The binder covers a largely helical surface of a RidA/YER057c/UK114 family protein from Pseudomonadota. Charged side chains line this patch, with small alanines between them, a nonpolar spot around a tryptophan, and further contacts on neighbouring loops and a strand.

The target sequence: MKHIDNNGRRSRAVVANGAVYLGGQVANDWDGDITAQTRETLARIDAVLKEAGSSRNKLVQATIWLKTMDDYDAMNAVWDAWIDKERAPARMCGVTEMADERIRIEIIGIATC

The binder is a 123-residue nanobody (VHH), starting from this sequence: QVQLQESGGGLVQPGGSLRLSCAASGFTLDNSLMSWVRQAPGEGREWVSDIIWGSGVTFYADSVKGRFTIARDNVKNTLYLLMDSLKSDDTAVYYCARLEITYDDPPRGIYHWGQGTQVTVSS

This is the structural model for those sequences.
Amino acid sequence: MKHIDNNGRRSRAVVANGAVYLGGQVANDWDGDITAQTRETLARIDAVLKEAGSSRNKLVQATIWLKTMDDYDAMNAVWDAWIDKERAPARMCGVTEMADERIRIEIIGIATC
Amino acid sequence: QVQLQESGGGLVQPGGSLRLSCAASGFTLDNSLMSWVRQAPGEGREWVSDIIWGSGVTFYADSVKGRFTIARDNVKNTLYLLMDSLKSDDTAVYYCARLEITYDDPPRGIYHWGQGTQVTVSS
């Protein structure tokens, strides 16, 4: 079992039994609009998957939390440009309160490696 | 020290083409989100296009989709913006920007900006 960037409270990702379990990823700049925050979040997911020996093509499950469903279509436009459409993961999208009111999106996922 | 230097701007007629370059020095771009952002006189900055350097995944603003192409050259450590079918609305200073992808808590990544290159599309 491998823990990527364990800070004592949580790991950025955990690798176990040929799977990568991502912690929740959010954007770096919380003042950005939904499309900027989604692009940043997906770039962070790319980086942690690469460190785990995986890639976006190996995502099997994704959970997308939005601050509001008003952002749904704009988020999907960014997602659709990023995802490998031949290998789209099982996906859920829902609404939740975030840790900070400026956070518009948080994504968690599971990939093979 | 991180430095980004844009080049390739100039004066062009409507319908013309330009290729902007952004050379990065002092580092590799492996863990970067790279962006083109433009600013017309008296306007705020407008995001144009991004590329996730590691995966090569690209994003475009609706206003430029189908006309502009963002590209990278890993060997030369250089970002490009290929602009076709230029319109007067595309007149702006074009900036290259880099966000280093980090996992600090709280997030600490900031955008580093180049000095910009002027693009003028005159009728």

Every structure and binding effect described here is computed rather than measured. Numbering runs sequentially along each chain instead of following an antibody scheme. Each trial mutates the working design, meaning the best one so far, and is compared with it.

## Trial 1: V57W/T102L

Problem: Is V57W/T102L worth making in the binder?

Solution: Probably not; predicted binding falls sharply. In CDR2, V57 rests against target R56 and W82, while T102 in CDR3 makes a backbone hydrogen bond to target R44. The variant has no reliable bound pose. Tryptophan may be too bulky for valine's place, but either mutation could be responsible.

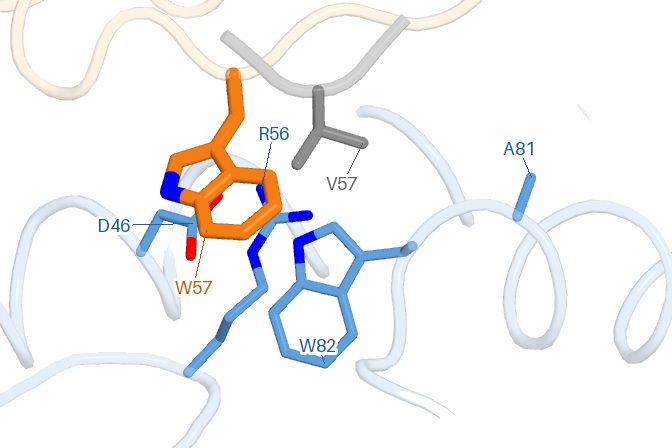
V57W beside target D46, R56, A81 and W82, with the old side chain gray, the new one orange and target residues blue. Dashes in these pictures mark polar contacts in a single prediction; some don't hold up in repeat predictions, and the text doesn't count them.

## Trial 2: F59I/P107V

Problem: Will F59I/P107V let the binder engage the target more strongly?

Solution: No, far less strongly in the prediction. F59 in CDR2 lies against target R39, V78, A81 and W82, and P107 in CDR3 touches target N28. The new contacts are uncertain. Losing a broad ring, losing proline's restraint on the loop, or both could explain the drop.

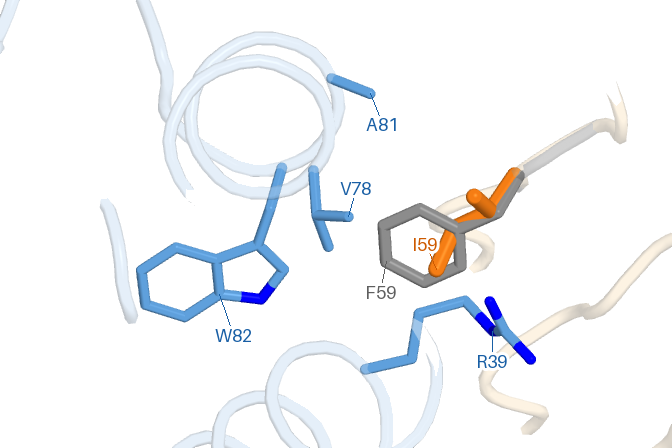
F59I laid onto the working design's pose, with target R39, V78, A81 and W82.

## Trial 3: S55W

Problem: Any binding benefit from S55W?

Solution: None; it is a large predicted liability. The small S55 in CDR2 hydrogen-bonds to target D46. With tryptophan there, the binder cannot be placed with confidence. A bulky ring probably fits poorly where a compact hydroxyl meets a carboxylate.

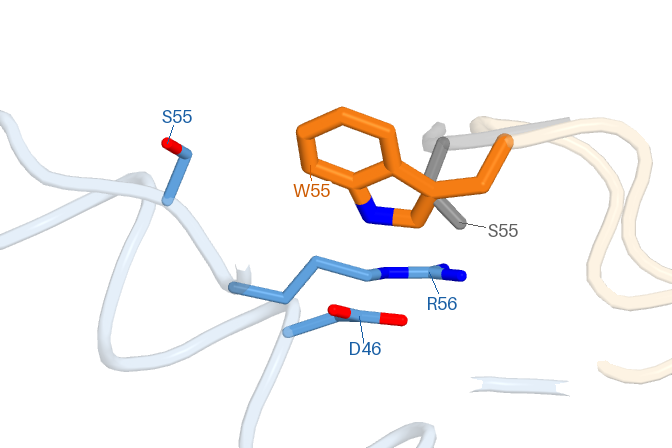
Binder S55W near target D46, R56 and the target's own S55.

## Trial 4: L99F

Problem: Would the L99F variant outcompete the working design for the target?

Solution: No, it is expected to lose badly. L99 in CDR3 nestles against target N28 and E40, and the variant yields no dependable pose. Both side chains are nonpolar, so phenylalanine's larger, flatter shape is the likely trouble.

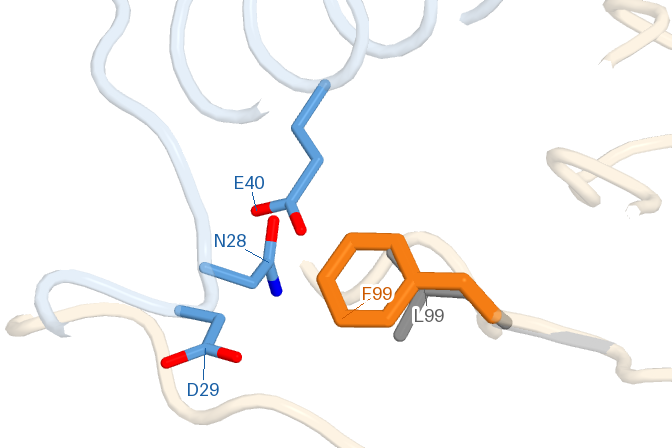
L99F with target N28, D29 and E40.

## Trial 5: D50Q

Problem: Does D50Q strengthen the binder's hold on the target?

Solution: No, modelled binding gets much weaker. D50 in CDR2 sits against target R39 and forms a salt bridge with it. Glutamine is longer and neutral, and its contacts remain unresolved. It can offer hydrogen bonds, but this arginine seems to need an opposite charge.

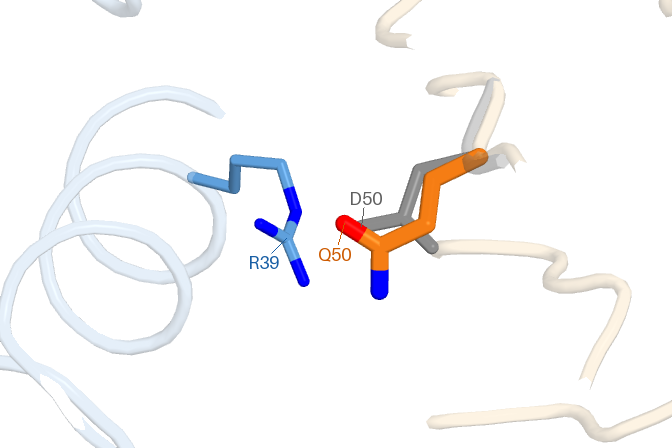
D50Q overlaid on the working design's pose beside target R39.

## Trial 6: F59I

Problem: How about F59I alone: is it worth it?

Solution: Probably not; a steep loss of binding is predicted. Even with binder P107 intact, replacing the ring that spans target R39, V78, A81 and W82 leaves no convincing pose. Isoleucine is hydrophobic too, but its short, branched shape presumably cannot cover the same surface.

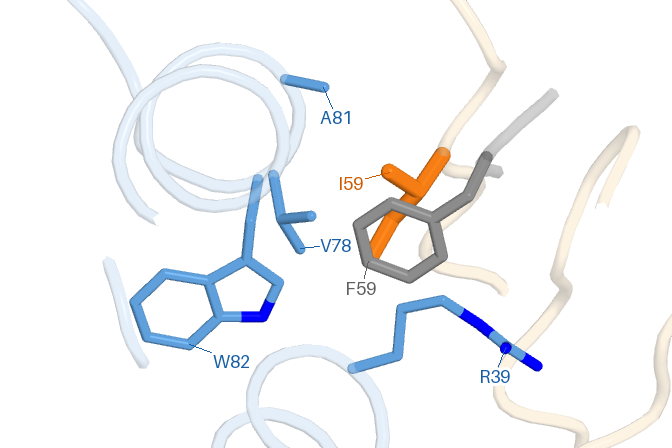
F59I among target R39, V78, A81 and W82.

## Trial 7: I52R

Problem: Will I52R make the binder grip more tightly?

Solution: No, the computed grip is far looser. I52 in CDR2 fits against target A43 and D46. Arginine could in principle pair with that aspartate, but no trustworthy pose emerges. A long, charged chain may simply not fit over the alanine.

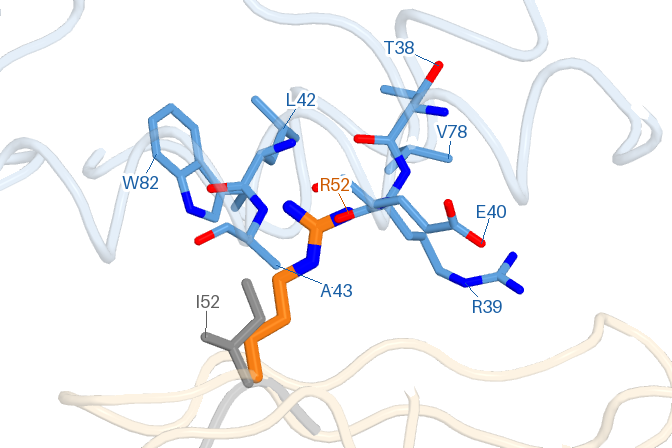
I52R laid onto the working design's pose, with nearby target residues including R39, L42 and A43.

## Trial 8: F59R

Problem: Does F59R bring any binding benefit?

Solution: None; it is predicted to do considerable harm, and the bound arrangement becomes uncertain. Arginine removes the binder's aromatic cover from target V78, A81 and W82, and would put a positive charge near target R39. Both effects plausibly hurt.

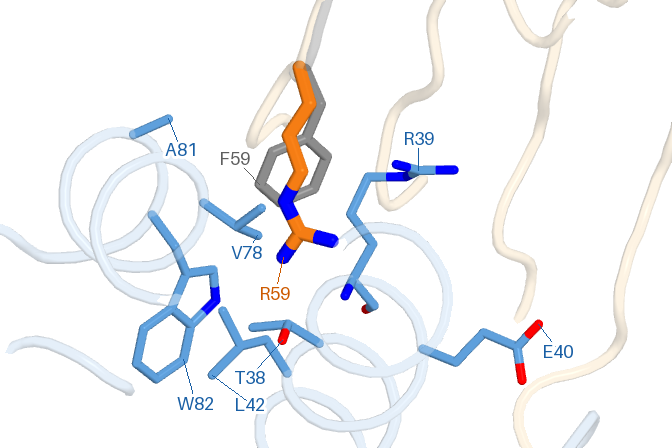
F59R overlaid on the working design's pose, with target residues including R39, V78, A81 and W82.

## Trial 9: Y111R

Problem: Would the Y111R variant beat the working design to the target?

Solution: Yes, the prediction favors it. Y111 in CDR3 hydrogen-bonds to target E40, and arginine turns that contact into a salt bridge. Adding charge attraction to the same partner likely explains the gain. Y111R joins the working design.

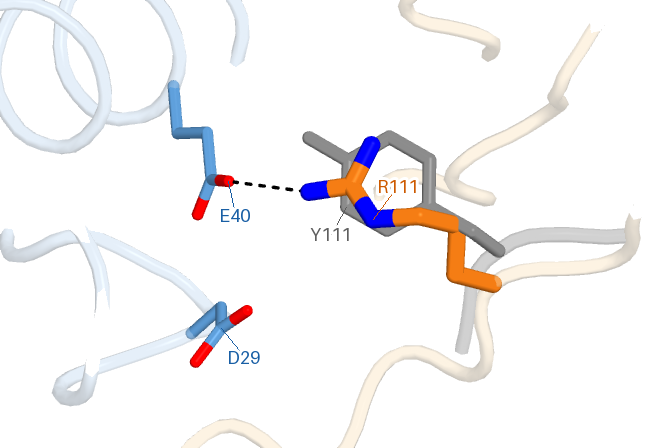
Y111R with target D29 and E40.

## Trial 10: I52V/I101L

Problem: Does I52V/I101L tighten the binder's hold?

Solution: No, predicted binding weakens greatly. Binder I52 contacts target A43 and D46, while I101 in CDR3 covers target A43, R44 and A47. The variant has no reliable placement. Shortening one side chain and reshaping the other may loosen the fit around A43, though this trial cannot separate the two.

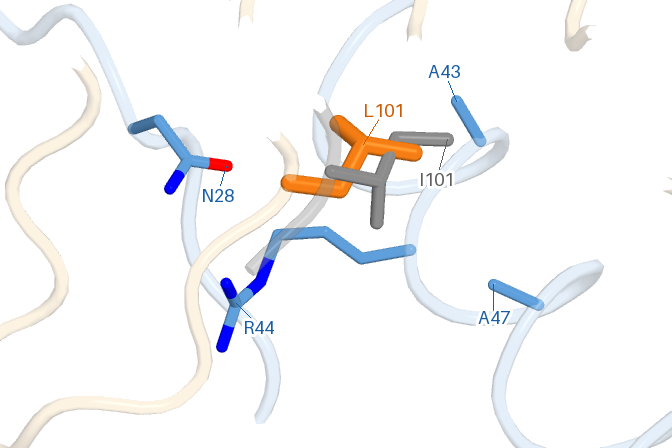
I101L beside target N28, A43, R44 and A47.

## Trial 11: F59W

Problem: Consider F59W for the binder. Worth it?

Solution: Probably, yes; a large gain in binding is predicted. Tryptophan keeps the contacts with target R39, V78 and W82, trades A81 for L42, and hydrogen-bonds to the backbone of V78. Its broader ring and its NH donor, which phenylalanine lacks, both appear to suit this spot. F59W is carried forward.

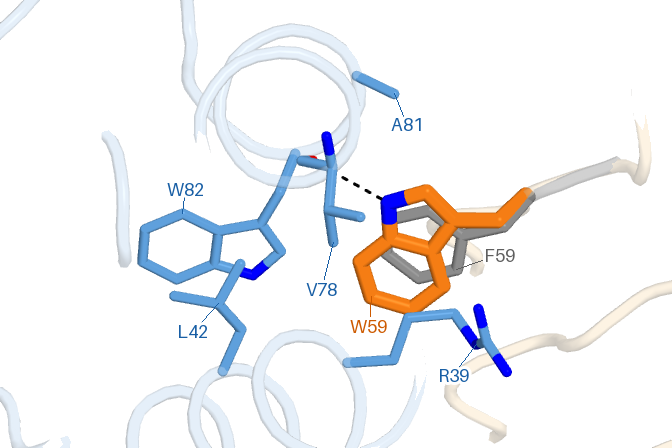
F59W among target R39, L42, V78, A81 and W82.

## Trial 12: D105E

Problem: Will D105E help the binder engage more strongly?

Solution: No, it is modelled to bind about as strongly. D105 in CDR3 already forms a salt bridge with target R10. Glutamate keeps it, leans against R10 and hydrogen-bonds to target N7. The added contacts bring no evident gain, perhaps because a more flexible side chain costs more to hold still. D105 stays.

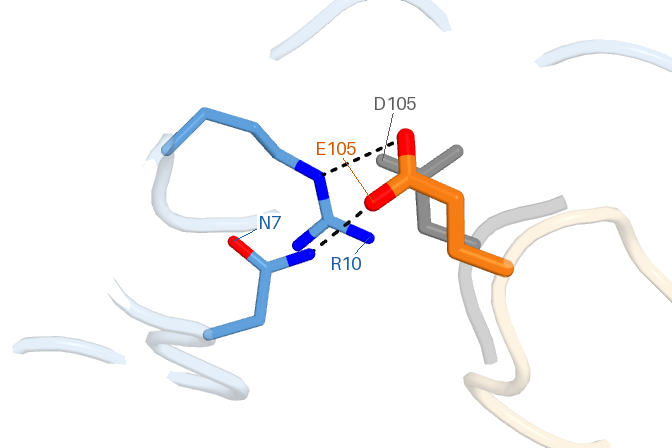
D105E with target N7 and R10.

## Trial 13: I101L/Y103Q

Problem: Any gain in binding from I101L/Y103Q?

Solution: Yes, a predicted benefit. L101 still covers target A43, R44 and A47, and adds a backbone hydrogen bond to R12. Q103 gives up tyrosine's packing against target R12 and A47 for a backbone hydrogen bond to R44.

Elsewhere in CDR3, D104 gains a salt bridge with target R10, T102 loses its bond to target R44, and P107 leaves target V26 and N28. The benefit may come from the loop resettling, and neither mutation can claim it alone. Both are kept. Leucine's acceptability here casts suspicion on I52V in trial 10, although the loop context differs.

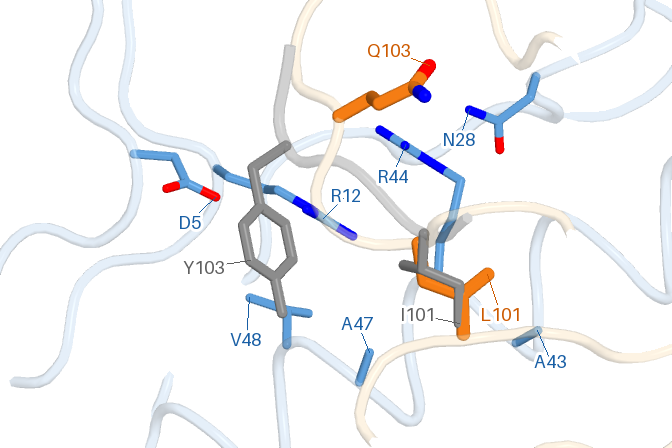
I101L/Y103Q with target residues including R12, A43, R44 and A47.

## Trial 14: S55N/W59F

Problem: Would S55N/W59F outcompete the working design?

Solution: No, it is predicted to lose by a wide margin. N55 preserves the hydrogen bond to target D46, but F59 loses the contact with target L42 and the bond to V78's backbone. Binder V57 also parts from target R56, and CDR3 swaps several contacts, losing D104's bridge to target R10. Trial 11 makes W59F the likelier cause, but S55N is untested alone.

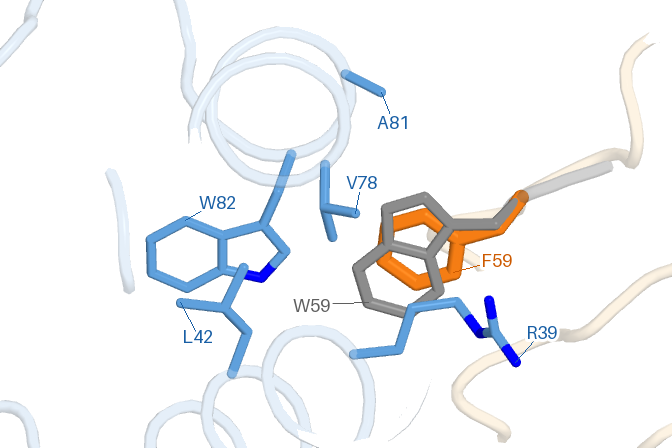
W59F among target R39, L42, V78, A81 and W82.

## Trial 15: L99T

Problem: Does L99T give the binder a firmer hold?

Solution: No, computed binding gets weaker. Binder L99 reaches target N28 and E40, whereas the shorter threonine makes no consistent contact. Together with L99F, this suggests a space suited to leucine's size and shape.

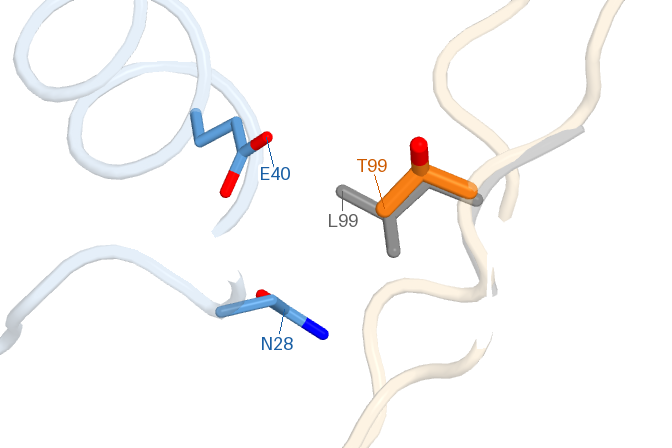
L99T beside target N28 and E40.

## Trial 16: Q103D

Problem: Is Q103D worth adding?

Solution: Not for binding; little change is expected. Binder Q103's backbone bond to target R44 gives way to an aspartate lying against target D5, a like charge. Binder L101 loses its R12 bond and R44 packing, and D104 its R10 bridge, while T102 regains target R44 and P107 regains target V26 and N28. These shifts may roughly cancel. Q103 stays.

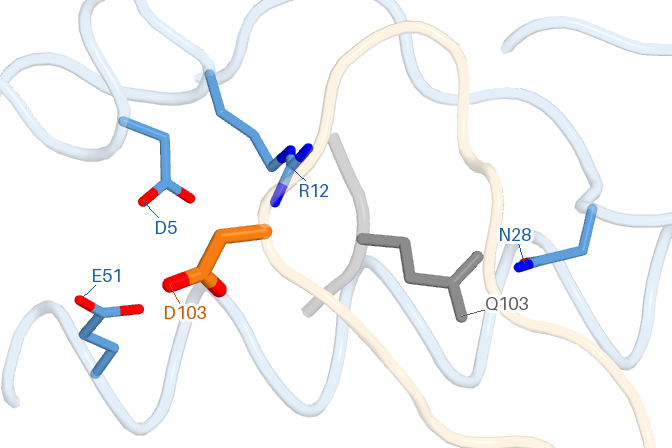
Q103D with target D5, R12, N28 and E51.

## Trial 17: D50W/D104E

Problem: Will D50W/D104E let the binder attach more strongly?

Solution: No, it is expected to attach far less strongly. Binder D50 and D104 form salt bridges with target R39 and R10, respectively, and the variant has no credible pose. D104E retains its charge, while D50W replaces charge with bulk. Given D50Q, position 50 is the stronger suspect, though neither mutation is isolated here.

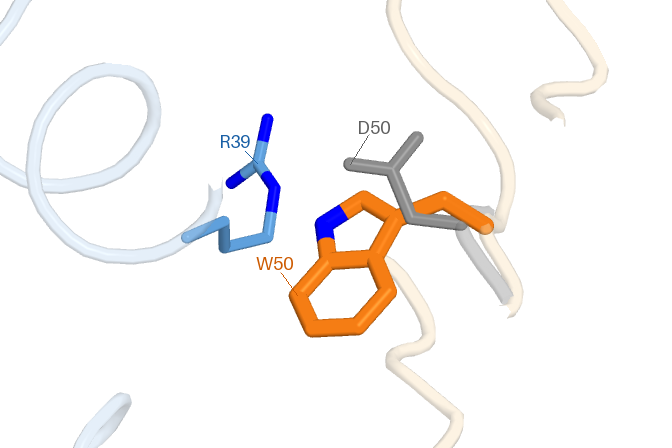
D50W laid onto the working design's pose beside target R39.

## What this target wants

The best design overall carries F59W/I101L/Y103Q/Y111R. Its interface is confidently modelled, and its predicted binding is far better than the starting design's.

Its sequence: QVQLQESGGGLVQPGGSLRLSCAASGFTLDNSLMSWVRQAPGEGREWVSDIIWGSGVTWYADSVKGRFTIARDNVKNTLYLLMDSLKSDDTAVYYCARLELTQDDPPRGIRHWGQGTQVTVSS

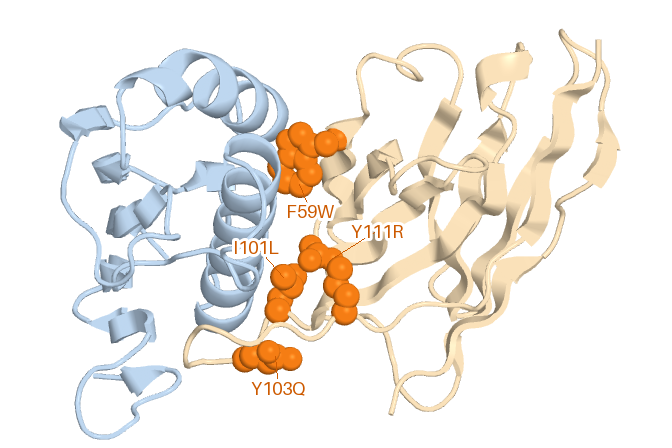
The final complex, with the target pale blue, the binder pale orange and side chains that differ from the start as orange spheres.

The predictions favor tryptophan at binder position 59, covering target R39, L42, V78 and W82 and donating a hydrogen bond to the backbone. Around it, they favor complementary charges: aspartate at 50 for target R39 and arginine at 111 for target E40. Acids at 104 and 105 meet target R10, with aspartate and glutamate serving about equally at 105.

The remaining packing appears to suit modest aliphatic side chains: isoleucine at 52, valine at 57 and leucine at 99. Leucine at 101 is favored together with glutamine at 103, where aspartate is also tolerated. A small hydrogen-bond donor at 55 matches target D46.

The predictions argue against giving up the ring at 59, removing the charge at 50, putting tryptophan at 55 or arginine at 52, and swapping leucine at 99 for bulkier phenylalanine or shorter threonine.